Student: The target is the DUF4783 domain-containing protein from a Saprospiraceae bacterium: MRLPLIVVLSIFGLSAQTQGFSNFLDLMRKSDLNSMAEMMDQRMQYCFNDQIEIADKSVVIKALKAFLDRNVPKSIQPVHKGNSKGDDSSFTIATMESLNGRKYRIYLYGEAVHSKFLIKELRIDPL

The starting nanobody, numbered sequentially along its chain, is: DVQLVESGGGLVNPGGSLRLSCAASGRTFSDYTAGWFRQAPGKEREFVVAIDYNGATVDAVSLEGRFTISRDNAKNTVYLQINSLRPEDTAVYYCASVRRLAIPYGPDLGSYDYWGQGTLVTVSS

Here is the predicted structure of the unmutated complex.
Amino acid sequence: MRLPLIVVLSIFGLSAQTQGFSNFLDLMRKSDLNSMAEMMDQRMQYCFNDQIEIADKSVVIKALKAFLDRNVPKSIQPVHKGNSKGDDSSFTIATMESLNGRKYRIYLYGEAVHSKFLIKELRIDPL
Amino acid sequence: DVQLVESGGGLVNPGGSLRLSCAASGRTFSDYTAGWFRQAPGKEREFVVAIDYNGATVDAVSLEGRFTISRDNAKNTVYLQINSLRPEDTAVYYCASVRRLAIPYGPDLGSYDYWGQGTLVTVSS
Repeated sequence: MRLPLIVVLSIFGLSAQTQGFSNFLDLMRKSDLNSMAEMMDQRMQYCFNDQIEIADKSVVIKALKAFLDRNVPKSIQPVHKGNSKGDDSSFTIATMESLNGRKYRIYLYGEAVHSKFLIKELRIDPL
Repeated sequence: DVQLVESGGGLVNPGGSLRLSCAASGRTFSDYTAGWFRQAPGKEREFVVAIDYNGATVDAVSLEGRFTISRDNAKNTVYLQINSLRPEDTAVYYCASVRRLAIPYGPDLGSYDYWGQGTLVTVSS
């Protein structure tokens, strides 16, 4: 017997934000930039070089493409998770090791609004 | 100066629960970020959970949500609730604080200015 419907719905509901970050990190492992863009807010805050910038997601995706072309992911592992004030926004911190041996800290911030999870901030720092 | 004193440690059975307290003295705690760290014998001190001055939190994914931080600013105290205790949770638990650290930096051990002396939690095997 598969899990009862009630149990499945409860598990799905409790992990909606975690599933959103997990899905985005899976897409990053695959360098699936088009699908990543669909999970992003139209205006993004991002930081790849210690300078925080706000830009359209197309600018962020171009920068992310350049980063992933130079740093092909070997592994991406979530290590910390957090909630901002209230329960409608959250973040995750992952560590990434690239095939070139460099390691990075990835910070993702997102909000679940009306059943839609959107990434609003992406930060990548060397470790 | 802020002084931090942890209490509430002791010997507990696997599957049990325990609440640790961290009482601050010397200054009001309301604009401080507080964190809990732990150090098992022979291991490095590791991050458990933190809470900032606005009530936002961050915790270690590996601990599977079993550790919950809360604060009571009127009592100048921060709490750590530990549920579903396992033998690998045996460690000295340390409270730490720093003024206005943004919560995504809560796991950074080096960002904290004040540390307690620790309280020992032993989970029987």

Tutor: Every structure and outcome here is a prediction, and none comes from measurement.

Student: What does V58A, in the binder's CDR2, do?

Tutor: It is predicted to leave binding about the same. Valine rests against the target's F91, and alanine still reaches that ring, so a smaller side chain seems tolerable. The design keeps V58.

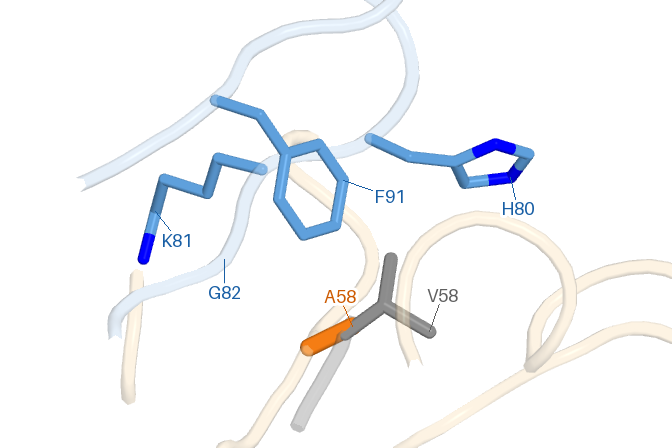
V58A is shown near target H80, K81, G82 and F91, with the old side chain in gray, the new one in orange and target residues in blue. These views use one predicted model apiece and draw its polar contacts as dashes; only those that persist from model to model count as bonds in the text.

Student: What about A56G, in the same loop?

Tutor: This replacement is predicted to boost binding. Alanine lies against target S84, whereas glycine only grazes N83 and S84, so added contact does not explain the gain. Glycine allows backbone angles that other residues disfavor, which may help the loop settle. This variant becomes the best design so far.

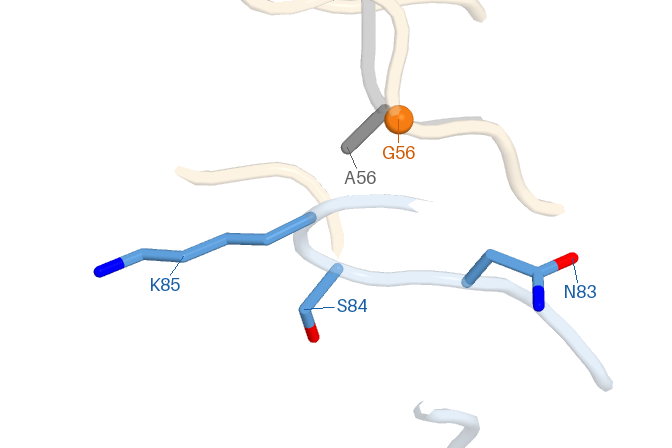
A56G is shown beside target N83, S84 and K85.

Student: How does I103L/P104Q in CDR3 fare on top of that?

Tutor: The pair is predicted to boost binding further. Leucine meets target F91 as isoleucine does. Glutamine keeps proline's contacts with target F91 and Y107 and its backbone hydrogen bond to target R105, and adds a side-chain hydrogen bond to that arginine. Binder V58 also gains contact with target G82. Glutamine may suit this spot because its stem can lie on aromatic rings while its tip stays polar, but neither replacement is tested alone. Both carry forward.

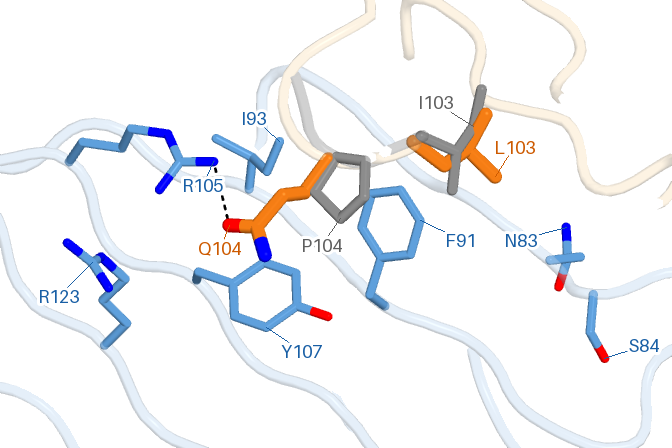
I103L/P104Q is shown with nearby target residues, including F91, R105 and Y107.

Student: And R99Y, also in CDR3?

Tutor: Predicted binding hardly moves. Neither arginine nor tyrosine has a lasting contact with the target here, which probably explains why trading a charge for a ring matters so little. R99 stays.

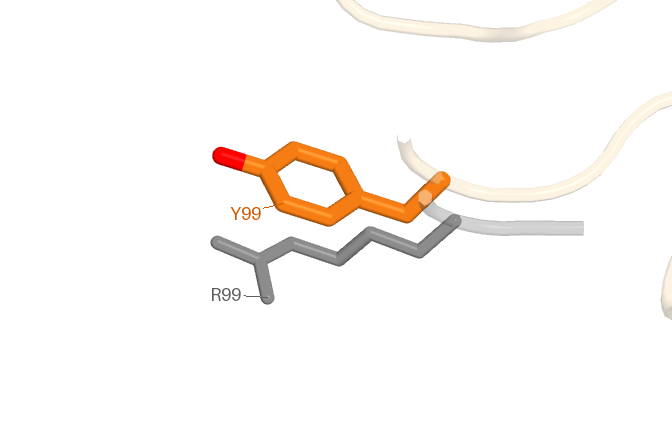
R99Y is shown with no target residue close enough to draw.

Student: What happens with T57D/D59S/P107N, spanning CDR2 and CDR3?

Tutor: Together they are predicted to diminish binding. Binder positions 57 and 59 keep their backbone hydrogen bonds to target N83 and K81, and N107 touches target H80 as proline does. Serine, however, gives up the packing and salt bridge that D59 has with K81, and binder Q104 loses contact with target F91. These uncompensated losses may be the cause, though the replacements cannot be judged separately. None is kept.

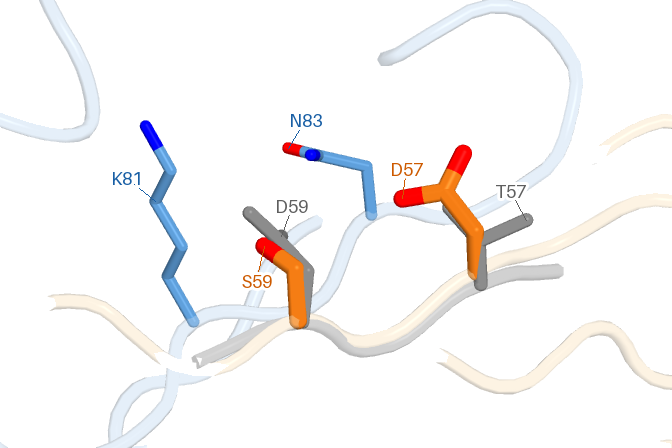
T57D/D59S is shown with target K81 and N83.

Student: What does G55E do in CDR2?

Tutor: It makes no appreciable difference to predicted binding. Glycine only brushes target K85, while glutamate lies along it and forms a salt bridge. K85 is in a loop, and pairing with a mobile, hydrated lysine may cost about as much as it returns. The design retains G55.

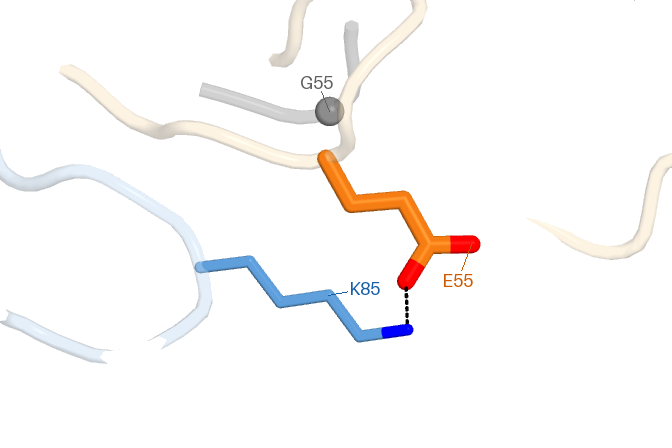
G55E is shown next to target K85.

Student: How about L103D/Q104A/P107T, all in CDR3?

Tutor: This variant is predicted to diminish binding greatly. Aspartate loses leucine's hold on target F91 and finds no stable partner. Alanine still touches target Y107, but loses F91 and the hydrogen bonding to target R105. Threonine maintains contact with target H80, and binder V61 picks up target P78. A likely cause is the uncovering of F91, whose nonpolar ring is poorly served by a charged or very short side chain. The best design so far stands.

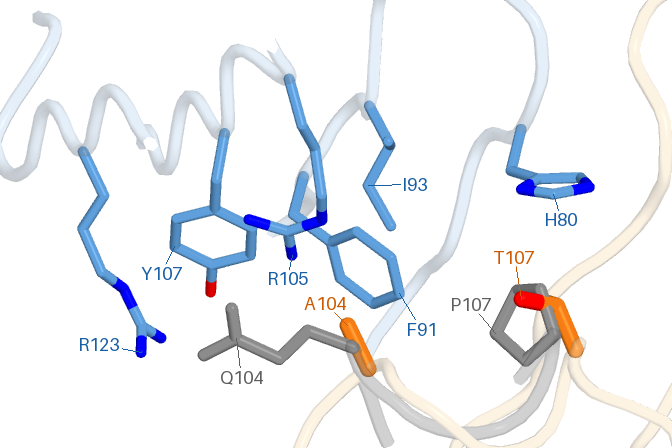
Q104A/P107T is shown with target residues including H80, F91, R105 and Y107.

Student: What about Y105W in the binder's CDR3?

Tutor: Binding is expected to stay about level. The binder's tyrosine skims target R105 and R123, and tryptophan settles more fully against R105. Aromatic rings often pair well with arginine, but the closer contact brings no evident benefit here, so the tyrosine remains.

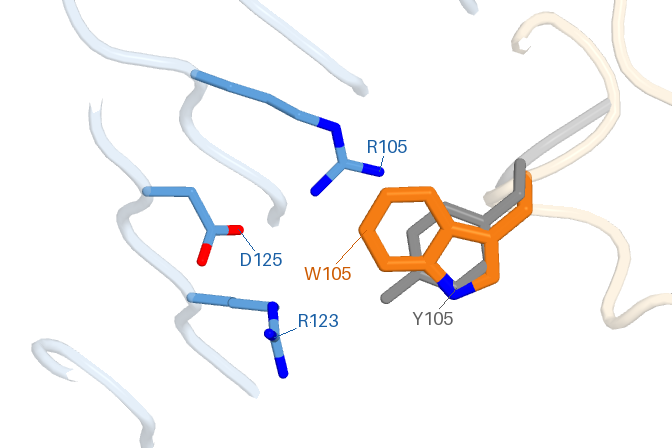
Binder Y105W is shown near target R105, R123 and D125.

Student: And if it joins CDR2 replacements, as N54Y/D59K/Y105W?

Tutor: That combination is predicted to diminish binding. Binder position 54 stays at the fringe of target K85, and tryptophan again leans on target R105. Lysine at 59 keeps the backbone hydrogen bond to target K81 but loses the packing and salt bridge, and puts a positive charge near another. Since Y105W alone is neutral, D59K is the likeliest cause, although N54Y is not ruled out. The variant is set aside.

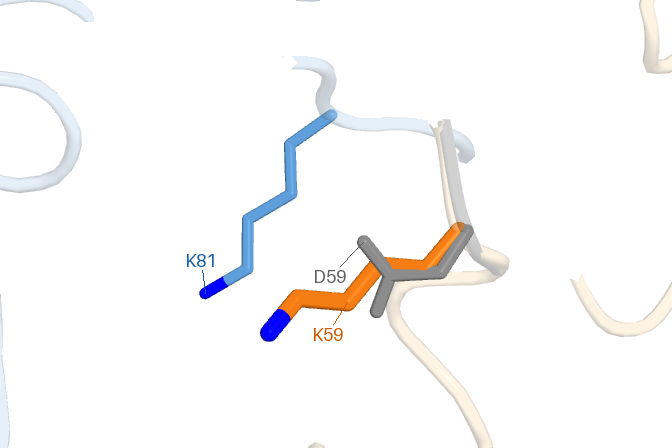
D59K is shown beside target K81.

Student: What comes of V58Y in CDR2?

Tutor: It is predicted to diminish binding sharply. Valine fits against target G82 and F91, but with tyrosine the complex cannot be modelled reliably, so there are no new contacts to interpret. Given that alanine is tolerated, the space is probably too tight for a large ring. V58 is retained.

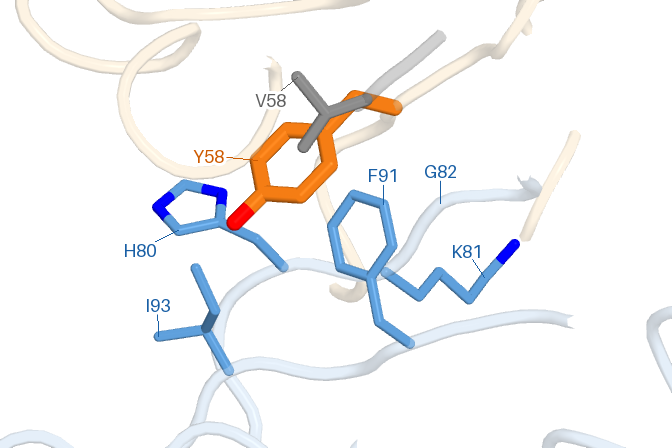
V58Y is shown with target H80, K81, G82, F91 and I93.

Student: How does D59I/P107V/L109E, across CDR2 and CDR3, compare?

Tutor: These replacements are predicted to boost binding. Valine keeps proline's contact with target H80 and also reaches target I93, a good nonpolar match. Isoleucine preserves the backbone hydrogen bond to target K81 while losing aspartate's packing and salt bridge, but E64 in the binder's framework now supplies both. Position 109 has no persistent target contact before or after. Binder D108 gains a salt bridge to target R105, while binder Q104 loses its backbone bond to that arginine and binder V61 no longer rests on K81.

So D59 appears dispensable when another acid partners K81, although no single replacement can take the credit. This variant is now the best design so far.

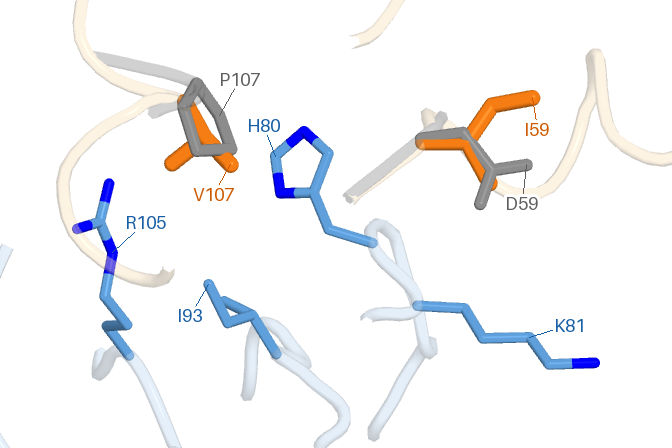
D59I/P107V is shown with target H80, K81, I93 and R105.

Student: What does L103K do in that design's CDR3?

Tutor: Lysine here is predicted to diminish binding. It still touches target F91 and even reaches N83, so the contacts alone do not explain the drop. Leucine's branched, uncharged side chain may simply be a better cover for the aromatic ring. L103 stays.

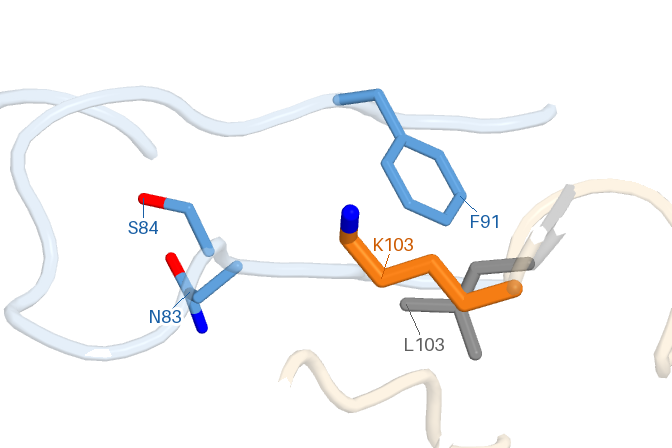
L103K is shown near target N83, S84 and F91.

Student: And I59P/L103M, in CDR2 and CDR3?

Tutor: The pair is predicted to diminish binding severely. Beforehand, I59 bonds to the backbone of target K81 and L103 sits against target F91; afterwards, no trustworthy bound arrangement emerges. Proline lacks an amide hydrogen and restricts the backbone, so it could break a pairing that every other residue tried at 59 preserves. Methionine may contribute too, and neither is adopted.

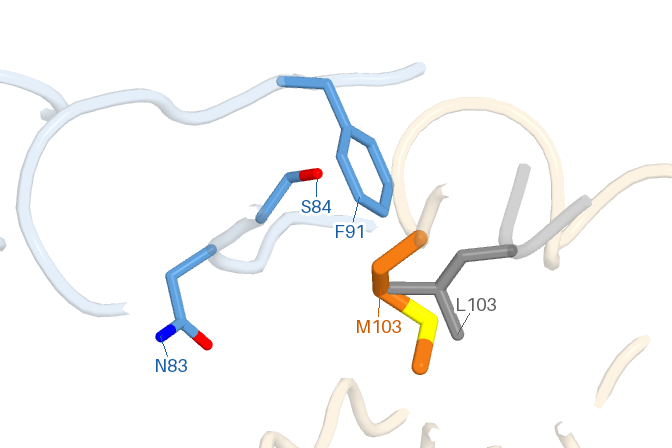
L103M is shown with target N83, S84 and F91.

Student: What is the result of G55W/T57N/V58W, all in CDR2?

Tutor: This set is predicted to diminish binding by a wide margin. W55 lacks even glycine's faint contact with target K85, while N57 keeps the backbone bond to target N83. W58 touches target G82 and F91 but loses valine's contact with K81, which binder V61 regains. These modest shifts hardly account for so large a drop. Crowding at 58 would agree with V58Y, though it is not isolated here. The best design so far is unchanged.

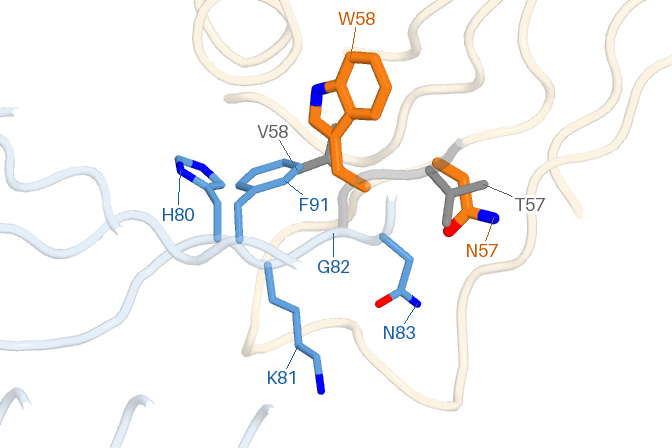
T57N/V58W is shown with target H80, K81, G82, N83 and F91.

Student: How about T57A/I59Y/Q104I, in CDR2 and CDR3?

Tutor: It is predicted to diminish binding strongly. The backbone bonds from binder 57 and 59 to target N83 and K81 survive. Isoleucine at 104 keeps target Y107 but trades F91 for I93. Binder E64 also loses its packing and salt bridge with K81, although V61 touches that lysine again. Less cover on F91 and the loss of K81's charge partner plausibly both matter, as with T57D/D59S/P107N. Nothing carries forward.

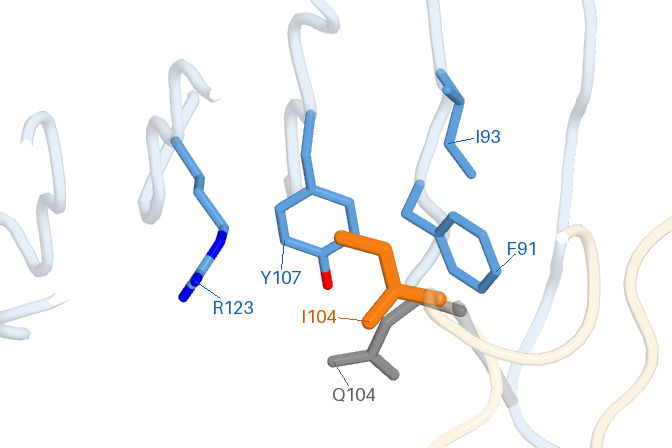
Q104I is shown among target F91, I93, Y107 and R123.

Student: What does G56S/V107I do in those same loops?

Tutor: These two are predicted to diminish binding. Where glycine only skirts target N83, S84 and K85, serine presses on S84 and hydrogen bonds to the backbone of K85. Isoleucine keeps valine's contacts with target H80 and I93 and adds R105. Such gains do not explain the decline. A preference for glycine at 56 would agree with A56G, but isoleucine may also fit less comfortably. Neither is kept.

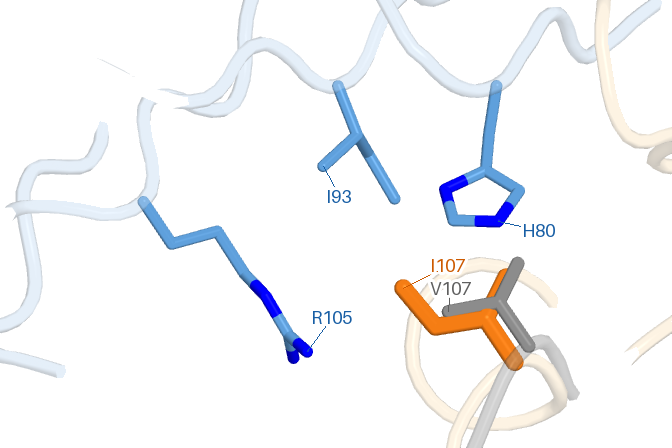
V107I is shown beside target H80, I93 and R105.

Student: Which design is best overall?

Tutor: The one carrying A56G/D59I/I103L/P104Q/P107V/L109E. Together these replacements are predicted to boost binding greatly over the start, and the interface is modelled with confidence. Its sequence is: DVQLVESGGGLVNPGGSLRLSCAASGRTFSDYTAGWFRQAPGKEREFVVAIDYNGGTVIAVSLEGRFTISRDNAKNTVYLQINSLRPEDTAVYYCASVRRLALQYGVDEGSYDYWGQGTLVTVSS

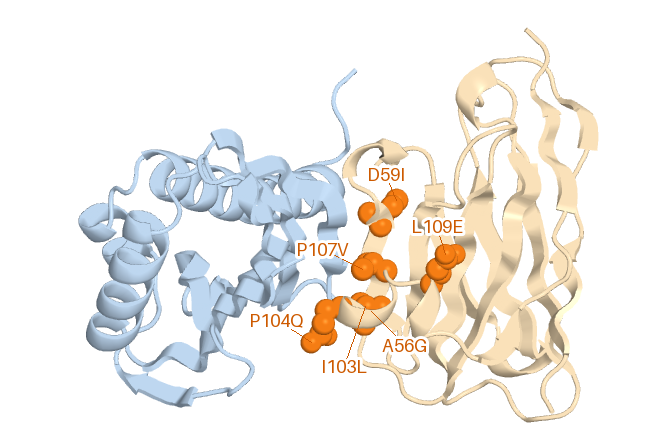
The whole final complex is shown with the target in pale blue, the binder in pale orange and side chains that differ from the start as orange spheres.

Student: What does this target want from a binder?

Tutor: The predictions favor backbone pairing along a target strand, with binder T57, I59 and V61 bonded to N83, K81 and V79 respectively. That pairing survives many side-chain changes, but proline at 59 is best avoided. Nearby, they favor glycine at 56 and a small nonpolar residue at 58, valine or alanine, over a bulky aromatic one.

They also favor keeping the target's nonpolar surface covered. Binder L103 lies on F91 and does better than the charged alternatives, and Q104 spans target F91 and Y107. A compact valine at binder 107 reaches H80 and I93, while framework F47 and V61 also lie against H80.

Among charges, the favored design gives target K81 an acidic partner in binder E64, a role D59 can also fill, and pairs target R105 with binder D108. Variants that remove K81's partner or pull CDR3 off F91 fare worse, while extra contacts from binder 55 or 105 alone bring no clear gain in predicted binding.